A minibinder for a sigma-24 subunit, swap by swap

The binder covers a mostly helical surface where aromatic and aliphatic side chains sit among charged and polar ones. That surface belongs to an ECF-subfamily RNA polymerase sigma-24 subunit from candidate phyla bacteria.

Target sequence: MNTKSREYKNLSDEEIVKLVISKDHNLYEFLVRRYQKKLLSYVGYYIPDYDKAADVVQDVFIKSYINLQGFNSHLKFSSWLYRIAHNESINAIKKYHREVSLEGNENFEAVFLDHTKNIEEIFEKKELRENLKRAVHRLPFKYEEVIILYYFEEKSYEEISDVLRISLGAVGTRINRAKKMLVELYTQHP

Starting 64-residue binder: MKKFTKKEQKEIEKIALKAFEENGKNPYYSPGAVRDSYPQDVAAYMFRYMLRLKYGKNFLFFKN

In silico complex, binder last:
Amino acid sequence: MNTKSREYKNLSDEEIVKLVISKDHNLYEFLVRRYQKKLLSYVGYYIPDYDKAADVVQDVFIKSYINLQGFNSHLKFSSWLYRIAHNESINAIKKYHREVSLEGNENFEAVFLDHTKNIEEIFEKKELRENLKRAVHRLPFKYEEVIILYYFEEKSYEEISDVLRISLGAVGTRINRAKKMLVELYTQHP
Amino acid sequence: MKKFTKKEQKEIEKIALKAFEENGKNPYYSPGAVRDSYPQDVAAYMFRYMLRLKYGKNFLFFKN
Repeated sequence: MNTKSREYKNLSDEEIVKLVISKDHNLYEFLVRRYQKKLLSYVGYYIPDYDKAADVVQDVFIKSYINLQGFNSHLKFSSWLYRIAHNESINAIKKYHREVSLEGNENFEAVFLDHTKNIEEIFEKKELRENLKRAVHRLPFKYEEVIILYYFEEKSYEEISDVLRISLGAVGTRINRAKKMLVELYTQHP
Repeated sequence: MKKFTKKEQKEIEKIALKAFEENGKNPYYSPGAVRDSYPQDVAAYMFRYMLRLKYGKNFLFFKN
């Protein structure tokens, strides 16, 4: 049990996908455990409400599991999964668009404050993070999404190209334009 | 996503519940995910239903 469980934890995503399909469906749990926090953070950049973001992430895992046999092994599993998460985030933005964005629910902020004891660190980290997020949210969406993927999710140009289904050239162009716009927005409202 | 009528929901849930109990209460062996002829919307509903039966509303795992 414990020895075999450690073996599965060390397998690549793509190796686990093959085993889920051919051997044991329960191994999908290893992929959920690897990605649940990453996807919650990623979706949370689009949908700041924790409960709503968690619902979106649950839907992502349901859809990815049902469609797992359609996964193209020439693509990184992470990129394929983020593609689904990106699409579900767009759907959630549309579903919840009627909410007042100026008074957005910031559950992450409350949780962060509960875990931090140094007031000066909280204020500086909070102000920097919130100012940057505010500037990012003011970008046209096609620029917002590349900034989130590149700077917050630390994806490569190739990974972003795979997630958004755009060319490497388009990724580079959008990131460069987004950076210029972000600098202008940030310096106007630091 | 796809909305089912209440009658359709009861029929789908009955099938999913039977499969859940016959497969050791294991949602990963939902009919739609295991070489089944169910449409993807039905398969997703069954899997979601079985996940809720086993884990409740929040099936995300907390161990990392």

All structures and binding outcomes here are computed rather than measured. Each step alters the current lead, the best design so far, and is compared with it.

Step 1. Binder Tyr28 rests against target His25, Asn26, Tyr28 and Tyr65, while binder Ala33 has no steady contact. Does p.Tyr28Arg with p.Ala33Val gain or lose affinity? Result: It loses a great deal of predicted affinity, and no reliable pose emerges. Losing the ring may be responsible, but the swaps are not separated.

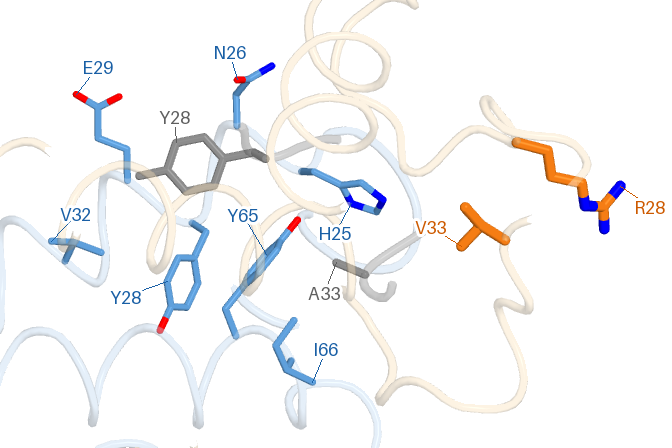
The p.Tyr28Arg and p.Ala33Val variant laid onto the earlier pose, with old side chains gray, new ones orange, and target residues including His25 and Tyr65 blue. In every panel, a dashed line is a polar contact in that particular model; the text counts only contacts that most of the models share.

Step 2. Binder Phe59, in a loop, lies against target Gln58 and Ile62. Does p.Phe59Ile bind more tightly than the current lead? Result: No, about as tightly in the prediction, so it is not kept. Isoleucine touches only Gln58, but binder Phe62 picks up target Glu29, Val32 and Arg33, perhaps compensating.

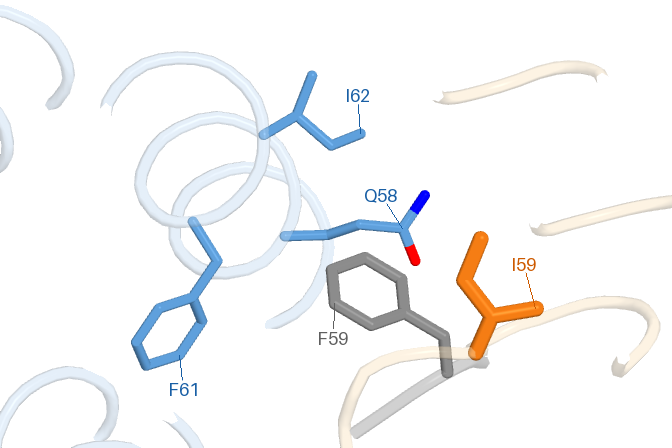
The p.Phe59Ile swap with target Gln58, Phe61 and Ile62.

Step 3. Binder Ala44 grazes target Ile62 and Ile66, and binder Lys63 grazes target Gln36. Should we worry that p.Ala44Glu with p.Lys63Gly might wreck binding? Result: No, binding is predicted to improve, and the pair enters the current lead. Glu44 lies along target Ile62, Lys63 and Ile66 and forms a salt bridge with that lysine, while Gly63 merely brushes target Arg33. The bridge plausibly helps, though this step cannot divide the credit.

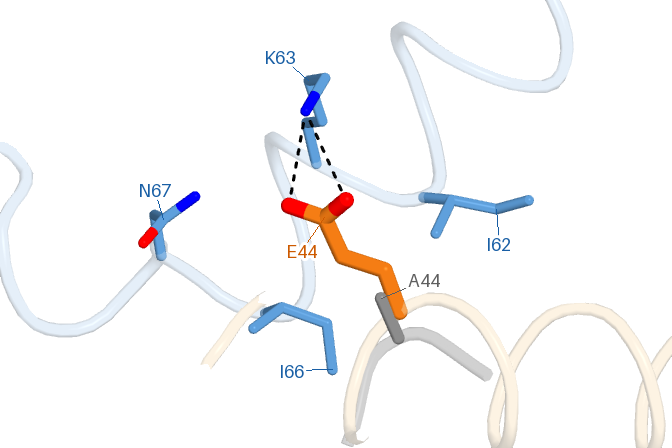
The p.Ala44Glu swap with target Ile62, Lys63 and Ile66.

Step 4. Binder Tyr28 now also touches target Glu29, and binder Arg35 hydrogen-bonds to target Gln69. Is p.Tyr28Leu with p.Arg35Lys better, worse or the same? Result: Far worse by prediction, with no dependable pose. Both variants lacking binder Tyr28 fare badly, suggesting that its ring is an anchor, but each carries a second swap.

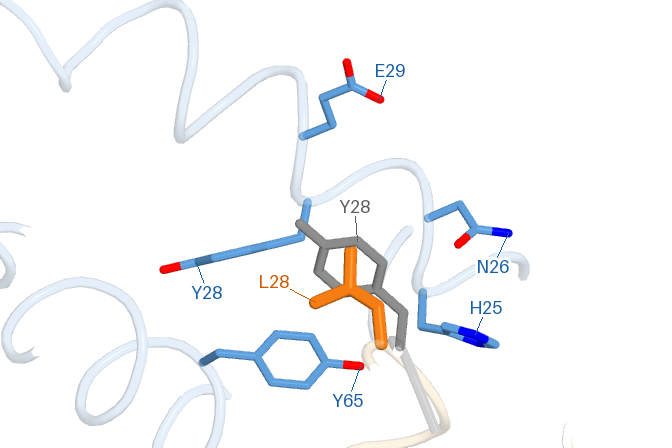
The p.Tyr28Leu swap with target His25, Asn26, Tyr28 and Tyr65.

Step 5. Binder Tyr29 makes a backbone hydrogen bond to target Tyr65. How does p.Tyr29Phe compare with the current lead? Result: It matches it closely in predicted affinity and is set aside. The backbone bond survives, and the hydroxyl appears dispensable here.

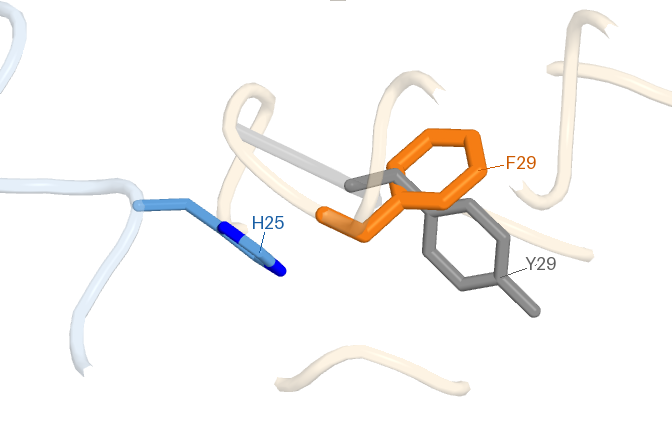
The p.Tyr29Phe swap with target His25.

Step 6. Binder Glu44 holds its salt bridge to target Lys63. Would p.Glu44Gln bind less well? Result: Yes, less well in the model. Glutamine keeps the packing on target Ile62, Lys63 and Ile66 but loses the bridge, and contacts with target Glu29 and Arg33 lapse elsewhere. Since the side chains are similar in size, the charge probably matters.

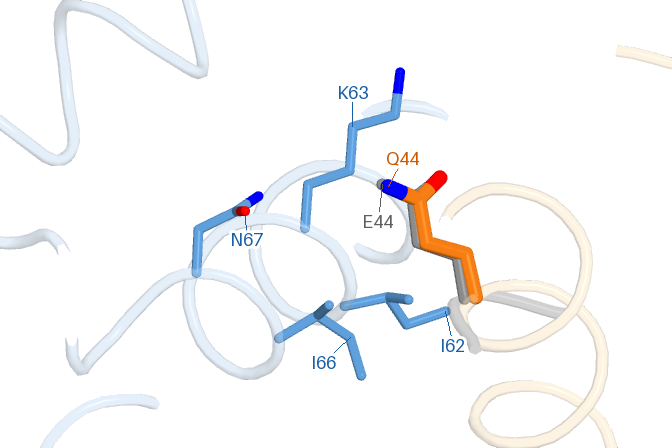
The p.Glu44Gln swap with target Ile62, Lys63 and Ile66.

Step 7. Binder Leu51, on the third helix, sits against target Ile62. Does p.Leu51Ser gain or lose affinity? Result: Predicted affinity drops sharply. Serine makes no lasting contact, and binder Phe47 lets go of target Ile66. A small polar group probably leaves a hydrophobic gap that new backbone bonds elsewhere cannot offset.

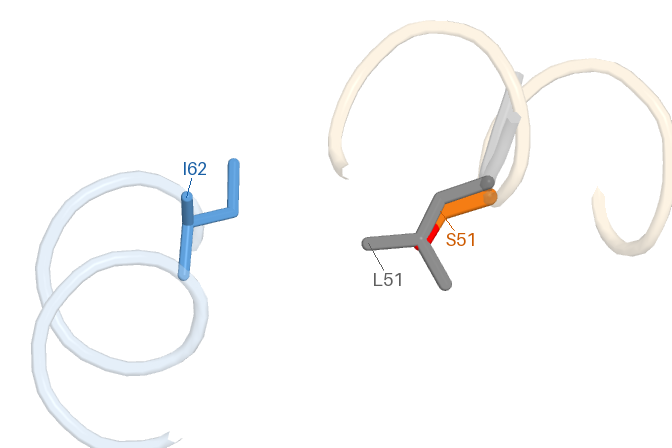
The p.Leu51Ser swap with target Ile62.

Step 8. Binder Phe59 still covers target Gln58 and Ile62. Does p.Phe59Leu bind more tightly? Result: No, it is expected to bind less tightly. Leucine holds neither residue steadily, suggesting that hydrophobicity alone is not enough and shape counts too.

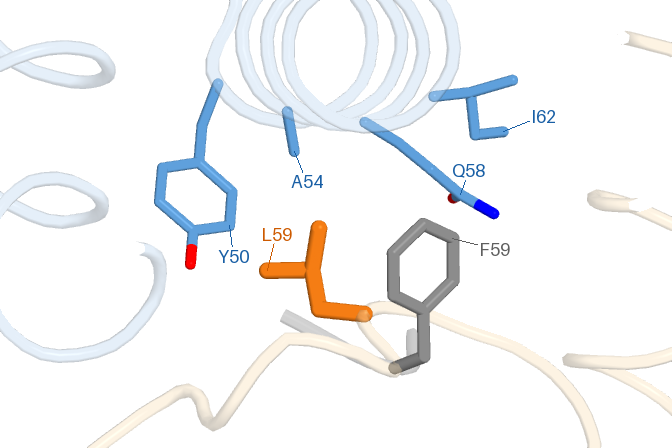
The p.Phe59Leu swap with target Gln58 and Ile62.

Step 9. Binder Tyr29 bonds to target Tyr65 through its backbone. Is p.Tyr29Ala cause for worry? Result: Yes, binding is predicted to worsen. Alanine only skims target His25, the backbone bond goes, and binder Tyr28 loses target Asn26. Because phenylalanine is tolerated, a ring may be what positions this stretch.

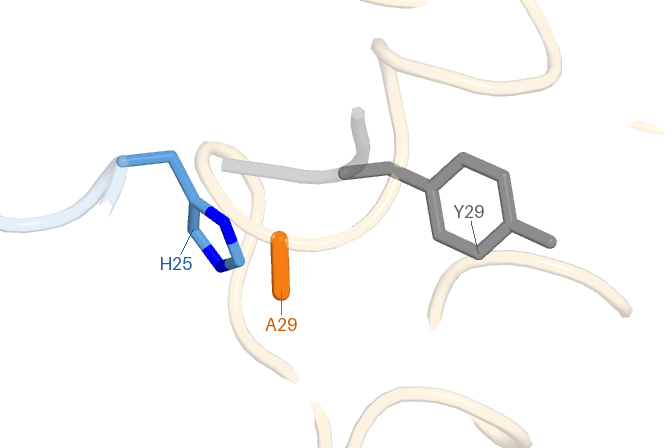
The p.Tyr29Ala swap with target His25.

Step 10. Binder Pro31 leans on target Tyr65, and binder Gly32 just reaches target Gln69. Is p.Pro31Phe with p.Gly32Asn better, worse or the same? Result: About the same in the model, so neither is kept. Phe31 touches target Tyr65 and Ile66, and Asn32 hydrogen-bonds to target His25 and Tyr65. These added contacts do not explain the flat outcome.

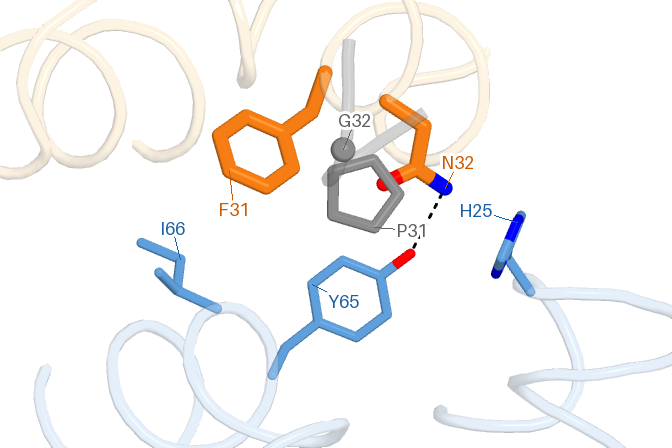
The p.Pro31Phe and p.Gly32Asn swaps with target His25, Tyr65 and Ile66, the old binder laid onto the new pose.

Step 11. Binder Gln40 lightly touches target Ile66 and Asn67 in the current lead. How does p.Gln40Asn compare? Result: Predicted affinity is a close match, and glutamine stays. The shorter amide hydrogen-bonds to Asn67, but binder Glu44 loses its packing on target Lys63, possibly an even trade.

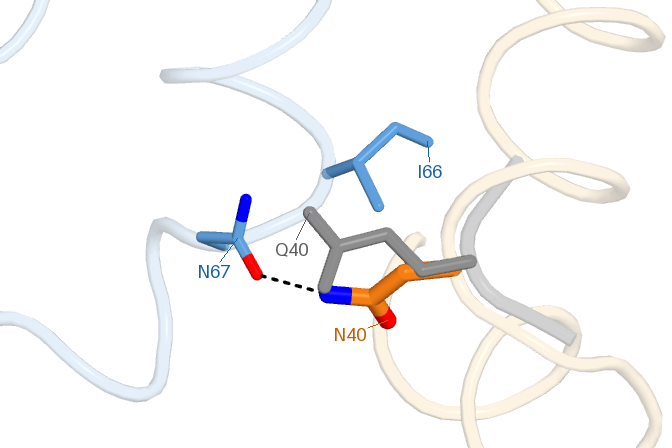
The p.Gln40Asn swap with target Ile66 and Asn67.

Step 12. Binder Gln40 has only that light contact with target Ile66 and Asn67. Would p.Gln40Met bind less well? Result: Yes, far less well by prediction, and the pose becomes uncertain. The site may need a polar group, though such faint contacts hardly explain so large a loss.

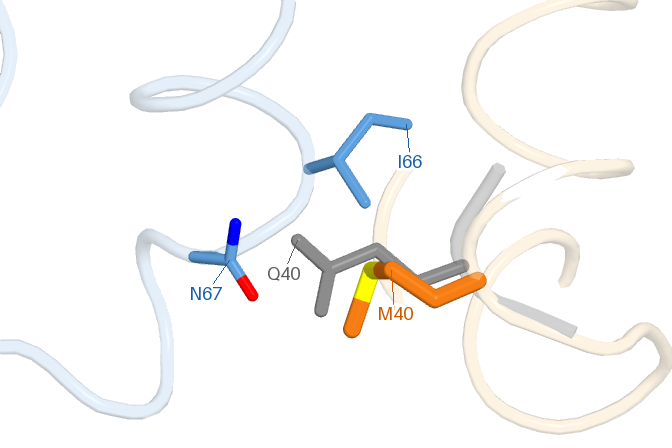
The p.Gln40Met swap with target Ile66 and Asn67.

Step 13. Binder Leu60 nestles against target Val32, Gln58 and Phe61. Does p.Leu60Phe gain or lose affinity? Result: It makes a large predicted gain and becomes the current lead. The ring meets target Val32 and Phe61, and binder Ala33 replaces binder Pro31 against target Tyr65. The contact list does not grow, but a broad ring may fill this hydrophobic patch better.

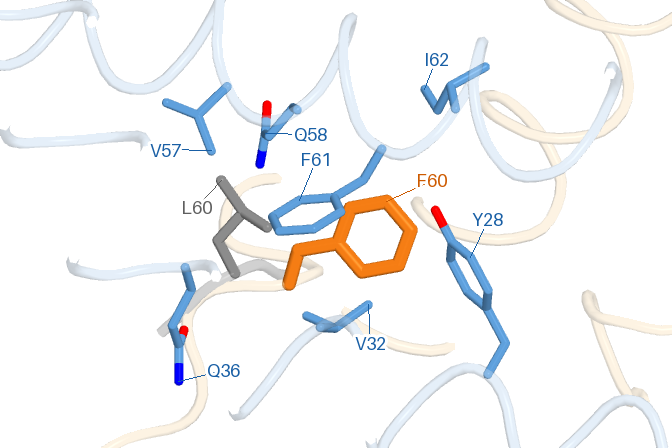
The p.Leu60Phe swap with target Tyr28, Val32 and Phe61.

Step 14. In the current lead, binder Gln40 hydrogen-bonds to target Asn67. Does p.Gln40Asn bind more tightly in this setting? Result: No, less tightly in the prediction. Asparagine scarcely reaches Asn67, and binder Ala33 leaves target Tyr65. Shortening the amide, neutral in step 11, probably costs more now that glutamine has a bond to lose.

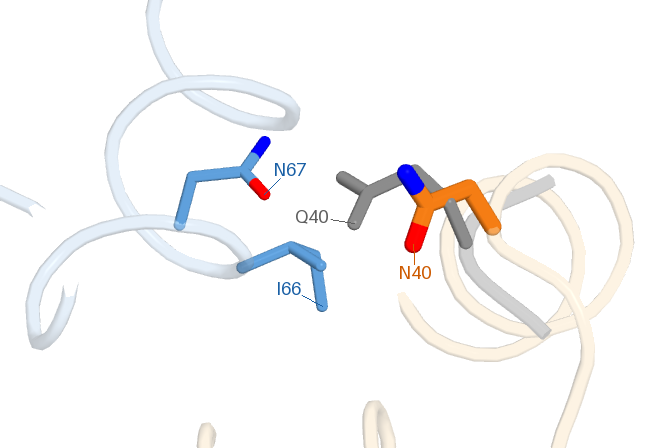
The p.Gln40Asn swap with target Ile66 and Asn67.

Step 15. Binder Asn58, in a loop, brushes target Gln58. Might p.Asn58Asp wreck binding? Result: Yes, predicted binding worsens greatly. Aspartate has no steady contact, the pose shifts, and binder Tyr28 loses its backbone bond to target Tyr65. Repulsion from target Asp55 or Asp59 is conceivable, but the contacts do not establish a cause.

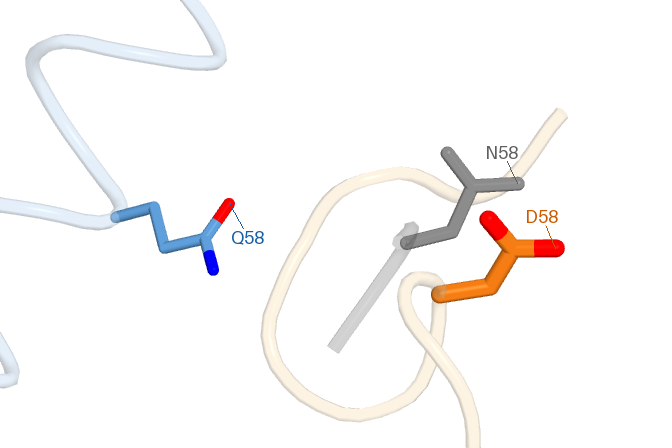
The p.Asn58Asp swap with target Gln58.

Step 16. Binder Pro31 now has no steady hold on the target. Is p.Pro31Ile better, worse or the same? Result: Better in the model, and it joins the current lead. Isoleucine takes over from binder Ala33 against target Tyr65, and binder Arg35 gains a hydrogen bond to the backbone of target Ile66. The branched hydrophobe may suit the tyrosine ring; phenylalanine also reaches it in step 10, but with another swap and in an earlier design.

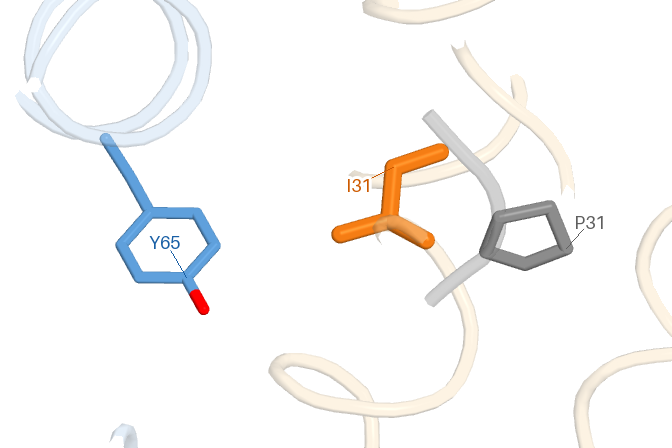
The p.Pro31Ile swap with target Tyr65.

Step 17. Binder Phe61 lies over target Ala54, Val57 and Gln58. How does p.Phe61Gln compare with the current lead? Result: It comes close in predicted affinity and is not adopted. Glutamine only grazes target Gln36, Tyr50, Ala54 and Gln58, and binder Phe60 and Phe62 both lose contacts. The contacts leave this tolerance unexplained.

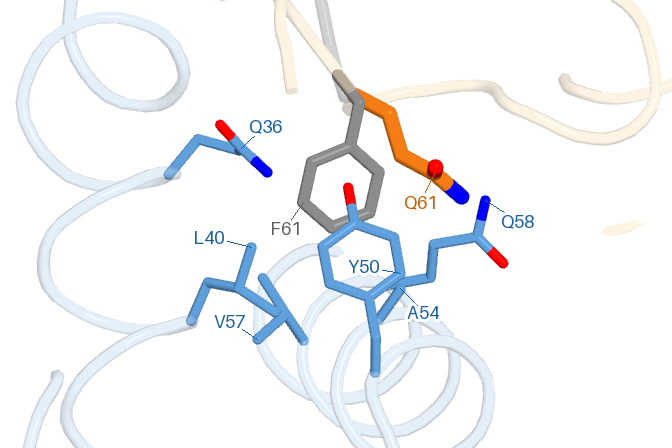
The p.Phe61Gln swap with target Gln36, Tyr50, Ala54 and Gln58.

Step 18. Binder Phe59 touches target Gln58 and Ile62 and now makes a backbone hydrogen bond to that glutamine. Would p.Phe59Ile bind less well here? Result: Yes, less well by prediction. Isoleucine keeps only the packing on Gln58, and binder Lys57 also loses its backbone bond there. Unlike in step 2, no new contacts appear, which may explain the difference.

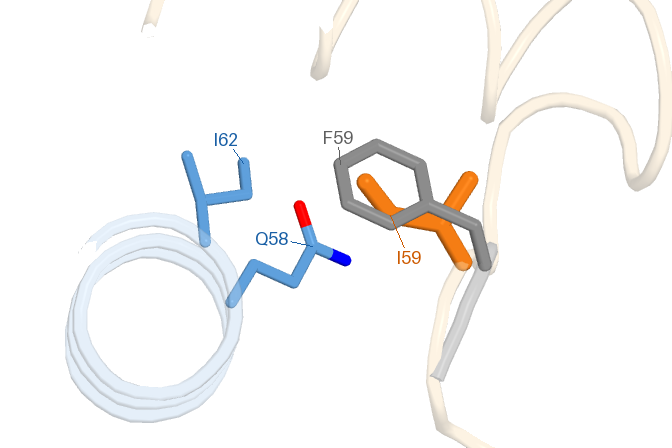
The p.Phe59Ile swap with target Gln58 and Ile62.

The best design carries p.Pro31Ile, p.Ala44Glu, p.Leu60Phe and p.Lys63Gly. It is predicted to bind far better than the start, with a confidently modelled interface.

Final sequence: MKKFTKKEQKEIEKIALKAFEENGKNPYYSIGAVRDSYPQDVAEYMFRYMLRLKYGKNFFFFGN

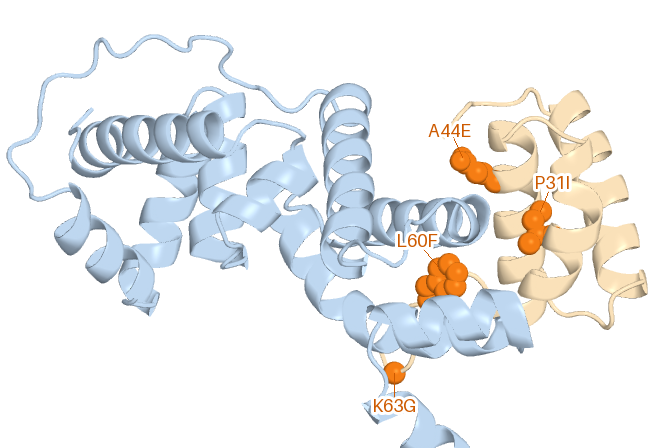
The whole final complex, with the target pale blue, the binder pale orange and side chains that differ from the start as orange spheres.

So what does this target want? The predictions favor hydrophobic cover for target Ile62, supplied by binder Leu51, Phe59 and the untested Phe47, and an aromatic ring at binder position 60 against target Val32 and Phe61. Around target His25 and Tyr65, they favor a ring at binder 29, isoleucine at 31 and, less certainly, tyrosine at 28. Among polar contacts, they favor a negative charge at binder 44 for target Lys63 and glutamine at 40 for target Asn67.

On the binder, the predictions argue against shrinking positions 29 or 51, neutralizing 44, or placing methionine at 40, aspartate at 58, or leucine or isoleucine at 59. Position 61 looks more forgiving, although a swap that is neutral in one design can carry a predicted cost in a later one.